# A minibinder against a C-type lysozyme inhibitor domain

The target was a C-type lysozyme inhibitor domain-containing protein from Alphaproteobacteria, possibly a single domain of it.

Target sequence: MPNRAILTRGIAASMLLVLAGCDDFTRFRHEQYLCPMNPYGIGEIIINSSKKGDTAKMLTINGEKTLTIQDSSQKEINLVADDLFIHANRETGSLKLIRKNRFHTMQCEVSIFTM

Starting binder, 76 residues: NMELVKKFKETFKRKPPEERYREFIRFMSMLAKELKSGKMSVDEVIKIARLVLKEVPELSDDEKKFIREKIKELEQ

Modelled complex:
């Protein structure tokens, strides 16, 4: 029994080292929202970092626009550009767009890739 | 330019319906960029926009409306 106990502990230690190594693989994040027809002319939003104050990119009918991240959590991210506020659900891809006390909700296809 | 419009038409038609709007936005966004940079004139953008309306009947009513509104804005 002692040889099997030692072997079991060695395997557990190796598994912990593998898990620690996995954290180094998440240096790059690509979060993408692909949106349907909407009155704002938004096509997609690309977020590579969700830290407060970082920027994201929004492709619109009038060109590319830069969004500023106001705050984020695991489930939601809030973005702003000029007078447009965007509340995004990171799990569903549901967006709420707010401008001048008007709002529009739409369902985008959300995908998240990590490297 | 008719070659630019033909290229857009072929790319747009190959996409499933849910991806067509994004191809439309990519095309219009490119035109807006070319106009802002001065690589295209207002008259060239209007010509291309009118050609898209004529040559790409597969555009949705909302996409056609976007183009018509942009042309009206540029002509003023």
């Amino acid at each position: 029994m002692p040889n099997r106990a030692i072997l079991t502990r060695g395997i557990a230690a190796s598994m912990l080292l593998v898990l620690a190594g996995c954290d180094d693989f998440t240096r790059f994040r690509h979060e993408q929202y692909l949106c349907p027809m909407n009155p704002y002319g938004i096509g997609e939003i690309i977020i590579n970092s969700s830290k407060k104050g970082d920027t994201a990119k929004m492709l619109t009918i009038n060109g590319e626009k830069t969004l500023t991240i106001q705050d984020s959590s695991q489930k939601e991210i809030n973005l702003v550009a000029d007078d447009l506020f965007i509340h995004a659900n990171r799990e569903t891809g549901s967006l709420k767009l707010i401008r001048k006390n008007r709002f529009h909700t739409m369902q985008c296809e959300v995908s998240i890739f990590t490297m | 330019n008719m070659e630019l419009v033909k290229k857009f038409k072929e790319t747009f038609k190959r996409k499933p319906p849910e991806e067509r709007y994004r191809e439309f936005i990519r095309f219009m966004s490119m035109l807006a960029k070319e106009l802002k940079s001065g690589k295209m004139s207002v008259d060239e953008v209007i010509k291309i926009a009118r050609l898209v309306l004529k040559e790409v009947p597969e555009l949705s009513d909302d996409e056609k409306k976007f183009i018509r509104e942009k042309i009206k804005e540029l002509e003023q």

The site comprised two strand-and-loop stretches of the target, Leu34 to Glu44 and Leu59 to Glu64, which the binder faced with helices 2 and 4. Nothing here was measured; structures and outcomes alike were computed. Each round mutated the template, meaning the best binder so far.

## The aromatic residues and the middle of helix 2

The first round made F66Y in helix 4, where Phe66 rested on the target's Met37 and Ile61. The binder was likely far looser than the template. Tyr66 kept that packing and hydrogen-bonded to the target's Asn38 backbone, but the binder's Tyr21 lost its own bond to Asn38, so the hydroxyl may have disturbed its neighbor.

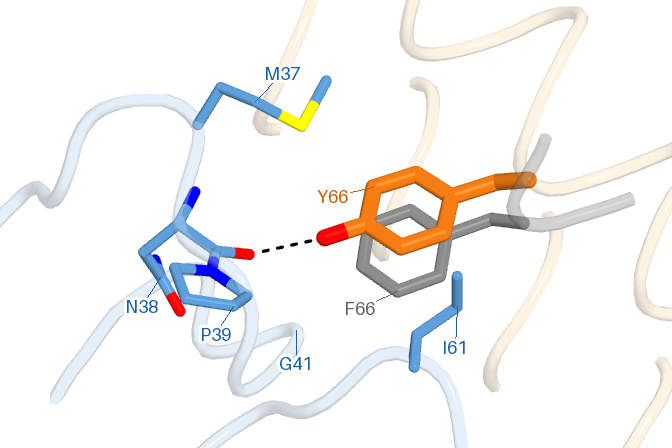
F66Y by the target's Met37, Asn38 and Ile61, with the old side chain gray, the new orange and target residues blue. Each close-up shows one of several predicted models, with close polar atoms joined by dashes; the description keeps to bonds found in a majority of the models.

Y21T replaced a helix 2 ring that lay against the target's Cys35, Pro36, Met37 and Ile42 and hydrogen-bonded to Asn38 and the Ile42 backbone. Predicted affinity fell sharply. No reliable binding mode emerged; threonine was presumably too short to cover this loop.

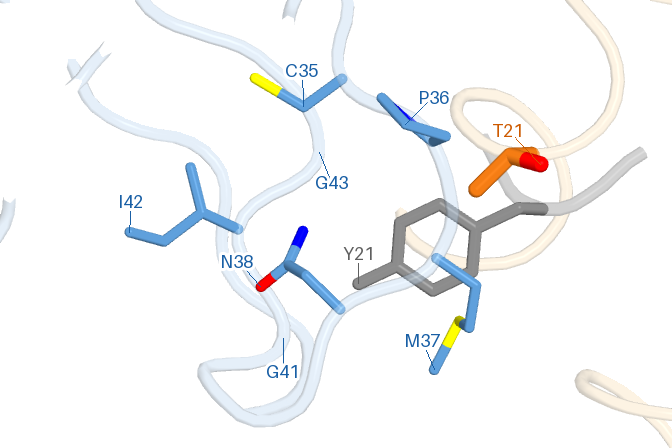
Y21T by the target's Pro36, Met37, Asn38 and Ile42.

Next came I25H+R26K+E63T. Ile25 nestled among the target's Gly41, Gly43, Leu59, Thr60 and Ile61, Arg26 formed a salt bridge with its Glu44, and Glu63 grazed its Met37. All told, the variant was predicted to bind much more weakly. Its placement was uncertain, and no single mutation could be blamed.

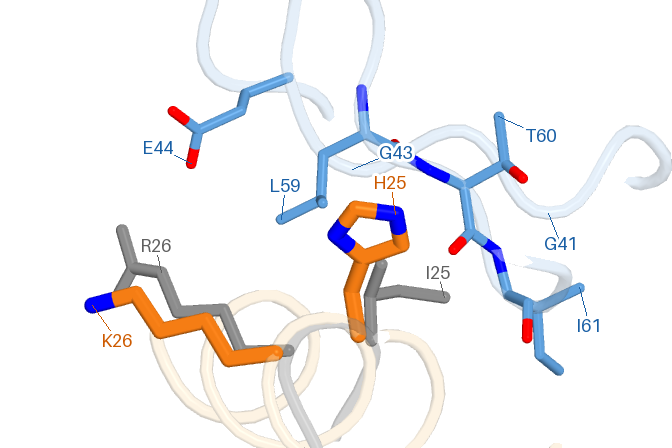
I25H+R26K, overlaid on the template's pose, by the target's Glu44, Leu59 and Ile61.

I25E changed only that nestled isoleucine. With it, the design became a far weaker binder in the model. It found no convincing pose, probably because burying a carboxylate against nonpolar surface is costly.

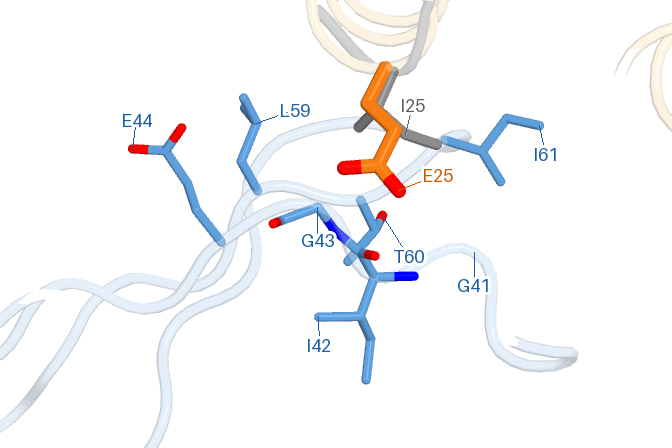
I25E, overlaid on the template's pose, by the target's Gly41, Gly43, Leu59 and Ile61.

Y21H put a smaller ring where tyrosine spanned the target's Cys35 to Ile42. Binding was likely much looser. His21 retained only Pro36 and Met37, and the binder's Arg22 took over the salt bridge from Arg26. A polar ring seemed a poor match for proline and methionine.

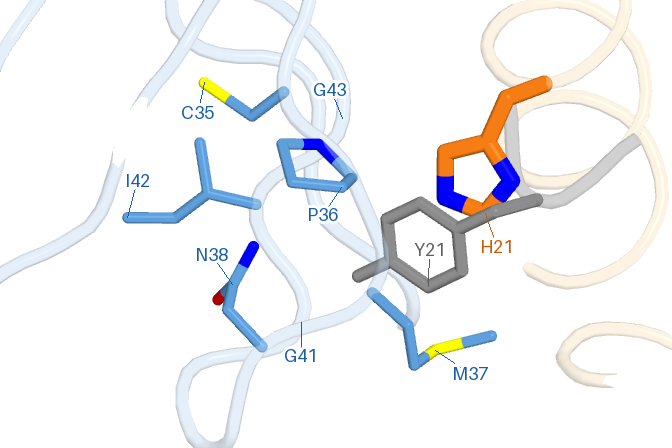
Y21H by the target's Pro36, Met37 and Ile42.

## Around the target's Ile61 and Asn62

F24D+M28Y+F66V altered binder side chains that all pressed on the target's Ile61, with Phe66 also reaching Met37. Computed affinity dropped steeply. The complex could not be placed reliably, plausibly because the hydrophobic cover over Ile61 was disrupted from several sides.

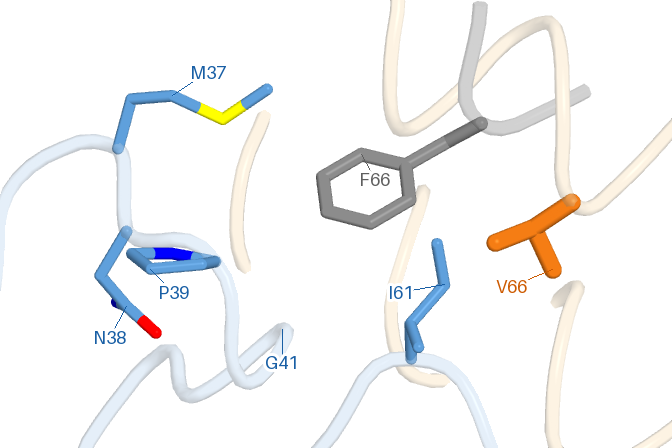
F66V, overlaid on the template's pose, by the target's Met37 and Ile61.

In F24H+D62F+K70N, the outgoing Phe24 touched the target's Ile61, Asp62 touched its Met37, and Lys70 hydrogen-bonded to its Asn62. This variant was expected to bind far more weakly. Without a trustworthy pose, the mutations' effects could not be separated.

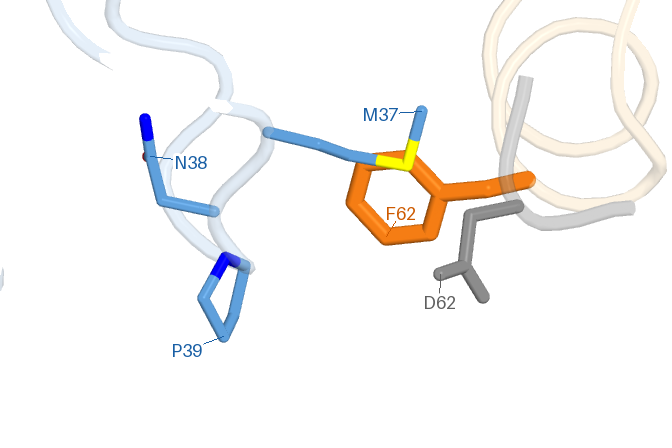
D62F by the target's Met37, Asn38 and Pro39.

A32G removed a helix 2 methyl group that sat against the target's Asn62. The result was a much weaker predicted binder. Gly32 only brushed Asn62 and Gly63, and the binder's Lys36 lost its bond to the Asn62 backbone. Glycine may also have loosened the helix.

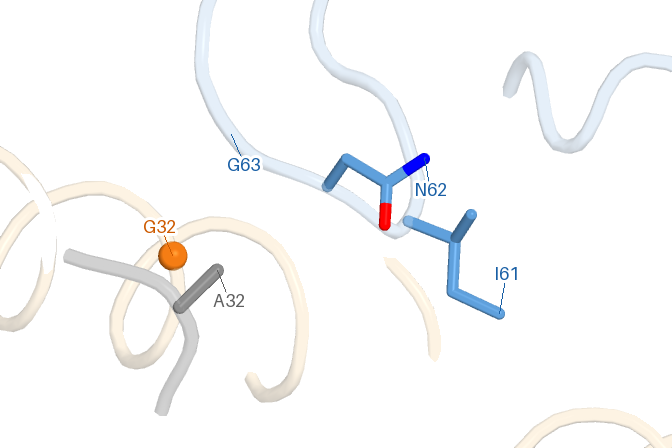
A32G by the target's Ile61, Asn62 and Gly63.

F24W enlarged a ring that leaned on the target's Ile61. The binder was likely far looser than the template. Trp24 still reached Ile61, while the binder's Tyr21 lost its bond to Asn38. Crowding was possible, but the contacts hardly explained so large a loss.

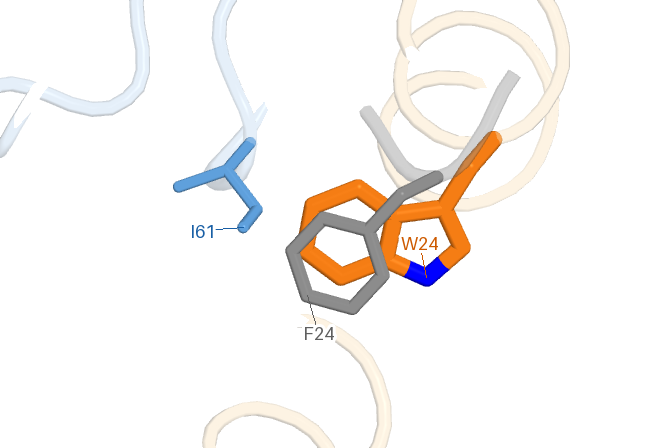
F24W by the target's Ile61.

I25H+E63F+K70R revisited Ile25, lodged between the target's two stretches, along with Glu63 near its Met37 and Lys70, bonded to its Asn62. Modelled affinity plunged. No dependable pose appeared. I25H was a suspect, being shared with the earlier triple mutant, but was never tested alone.

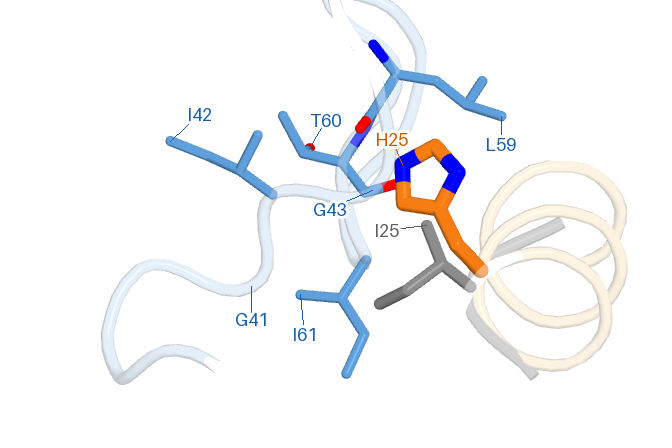
I25H, overlaid on the template's pose, by the target's Gly41, Leu59 and Ile61.

E3M+T11S+F66M combined helix 1 positions lacking steady target contact with Phe66, which lay on the target's Met37 and Ile61. Overall, the variant was predicted to bind about as before, and the template stayed. Met66 kept both partners, suggesting that a flexible nonpolar chain could substitute for the ring.

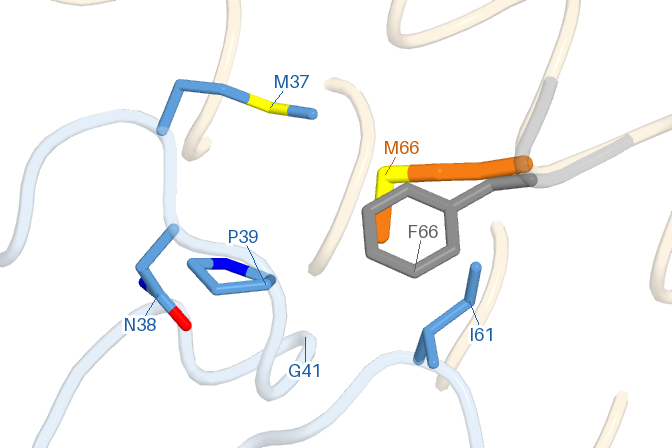
F66M by the target's Met37 and Ile61.

I25L shifted the branch point of the side chain touching the target's Gly41, Gly43 and Leu59 to Ile61. The design became a weaker binder in the prediction. Leu25 held only Leu59 and Ile61, and the binder's Tyr21 lost its hydrogen bonds. Shape apparently mattered here as well as hydrophobicity.

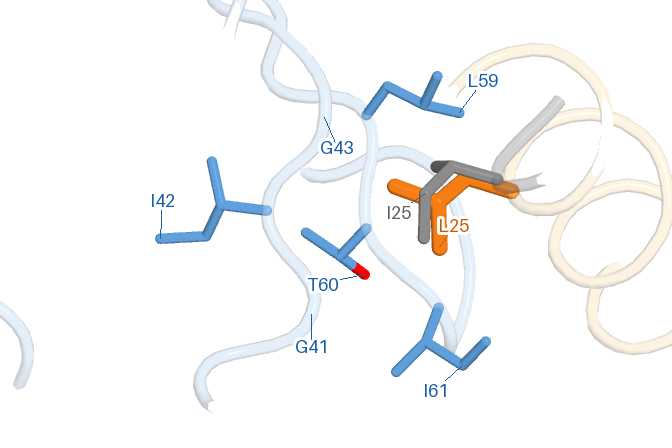
I25L by the target's Gly41, Gly43, Leu59 and Ile61.

## The target's Met37 loop and the rim

Y21Q+R22K+F66L replaced Tyr21 on the target's Met37 loop, Arg22 on its Leu34, and Phe66 on its Met37 and Ile61. Binding was likely far looser. The docking was unresolved; losing the ring at 21 would fit the Y21T result, though it was not isolated here.

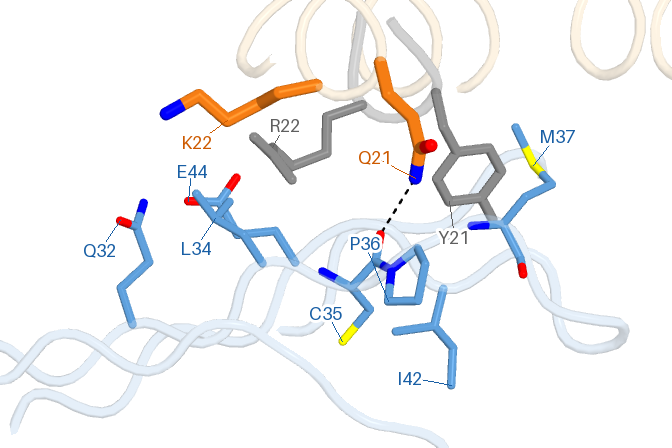
Y21Q+R22K by the target's Leu34, Pro36 and Met37.

E63D shortened a helix 4 glutamate that just reached the target's Met37. Predicted affinity fell a long way. Asp63 made no steady contact, and the binder's Ile25, Lys36 and Asp62 each lost some hold on the target. Aspartate's lower helix propensity might have contributed, since the glutamate's faint contact explained little.

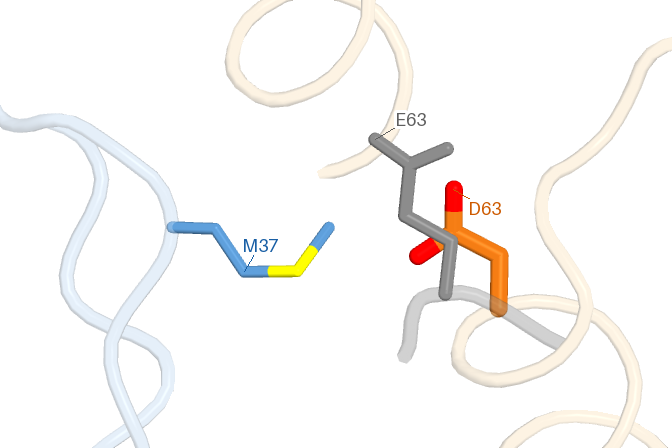
E63D by the target's Met37.

Y21F removed the hydroxyl from the tyrosine bonded to the target's Asn38 and Ile42 backbone. All told, this variant was predicted to bind more strongly, and it became the template. Phe21 lay on Pro36 and Met37, and the binder's Arg26 gained packing on Leu59. Histidine had touched the same pair, so a nonpolar ring probably mattered most; tyrosine's hydrogen bonds may not have repaid the cost of shedding water.

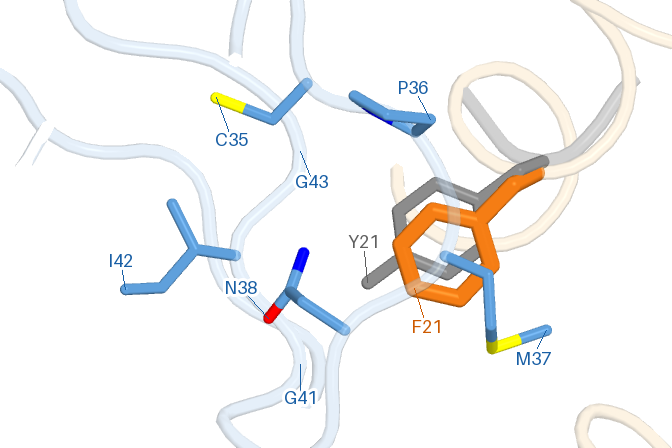
Y21F by the target's Pro36, Met37, Asn38 and Ile42.

R26N, on that template, replaced the arginine that paired with the target's Glu44 and lay along its Leu59. It gave a weaker predicted binder. Asn26 scarcely reached Leu59 and made no salt bridge, presumably lacking both the length and the charge.

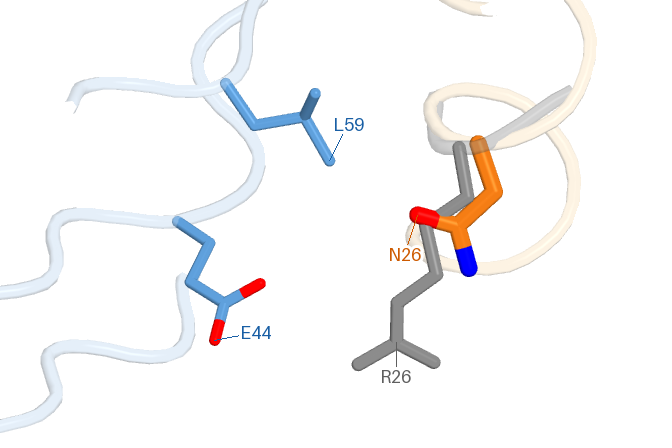
R26N by the target's Glu44 and Leu59.

In M2E+S60A+D62Q, Met2 had no steady target contact, the binder's loop residue Ser60 skimmed the target's Met37, and Asp62 rested on it. The binder was likely tighter, and all three mutations were carried forward. Ala60 and Gln62 both packed on Met37, and Phe21 gained the target's Asn38. A less polar, less charged setting may have suited the methionine, although no mutation could be credited individually.

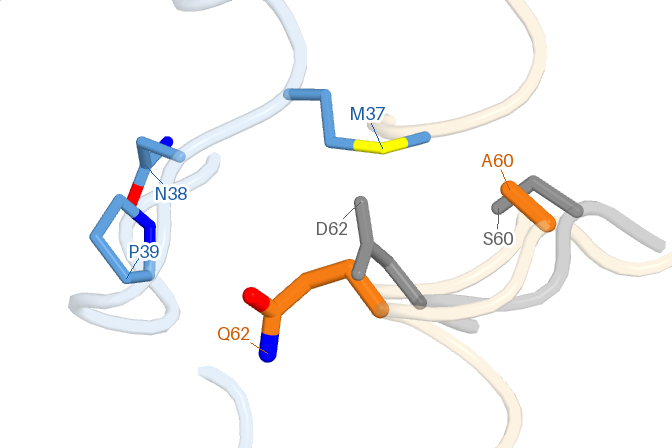
S60A+D62Q by the target's Met37, Asn38 and Pro39.

F21Y+F24L+A32S changed Phe21 on the target's Pro36 to Asn38, Phe24 on its Ile61, and Ala32 on its Asn62. Computed affinity fell sharply. Tyr21 regained its hydrogen bonds, Leu24 kept Ile61 and Ser32 bonded to the Asn62 backbone, but the binder's Ala60 lost Met37 and Lys70 lost Asn62. The tyrosine probably contributed, given Y21F, and extra hydrogen bonds evidently did not compensate.

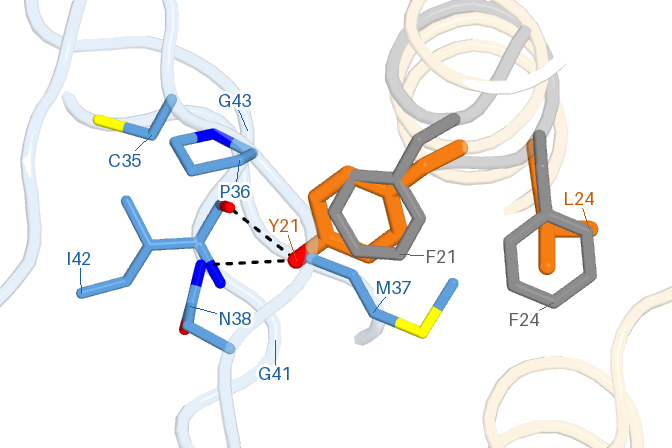
F21Y+F24L by the target's Pro36, Met37, Asn38 and Ile42.

K36R exchanged the helix 2 lysine that hydrogen-bonded to the target's Asn62 backbone. The variant was predicted to bind about equally, so the template kept lysine. Arg36 made the same bond, suggesting that either long, basic donor would serve.

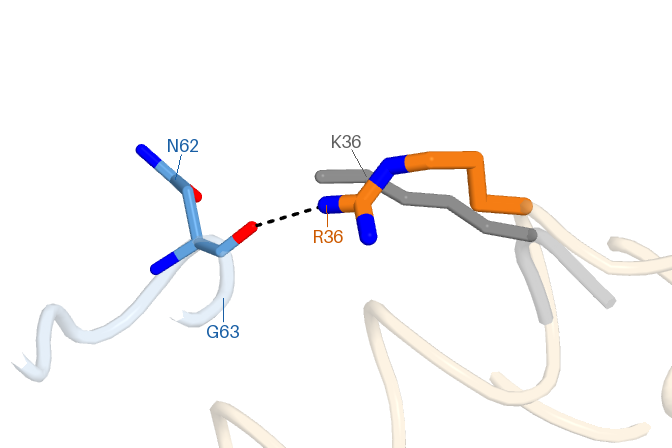
K36R by the target's Asn62 and Gly63.

## The interface as a whole

The best design carried M2E+Y21F+S60A+D62Q. It was predicted to bind far more strongly than the starting binder, with a confidently modelled interface.

Final binder: NEELVKKFKETFKRKPPEERFREFIRFMSMLAKELKSGKMSVDEVIKIARLVLKEVPELADQEKKFIREKIKELEQ

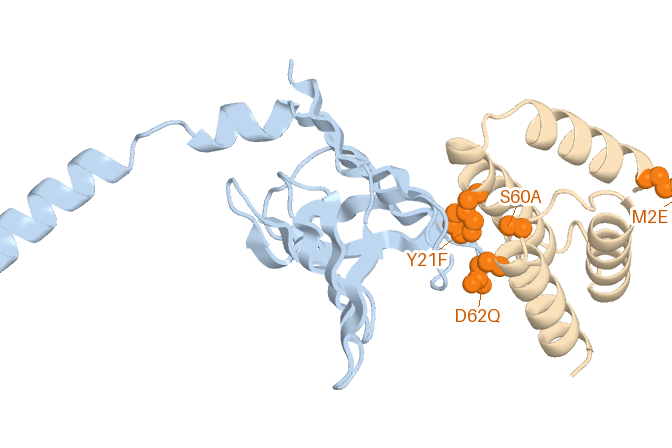
The final complex, target pale blue and binder pale orange, with side chains changed from the start as orange spheres.

The predictions favored a closely fitted hydrophobic face on the binder: Phe21 over the target's Pro36 and Met37, Ile25 between its two stretches, and Phe24, Met28 and Phe66 around its Ile61. Methionine appeared tolerable at 66. Ala60 and Gln62, introduced together, joined Glu63 beside the target's Met37.

At the rim, they favored alanine at binder position 32, lysine or arginine at 36, and arginine at 26, although the final model showed Arg26 packing on the target's Leu59 without the salt bridge. Ser29 and Lys70 supplied hydrogen bonds to the target's Thr60 backbone and Asn62, respectively, but were never varied alone.

The predictions argued against small or polar residues at binder position 21, charge or even leucine at 25, tryptophan at 24, glycine at 32, aspartate at 63 and tyrosine at 66. In the core, they preferred nonpolar fit to additional hydrogen bonds.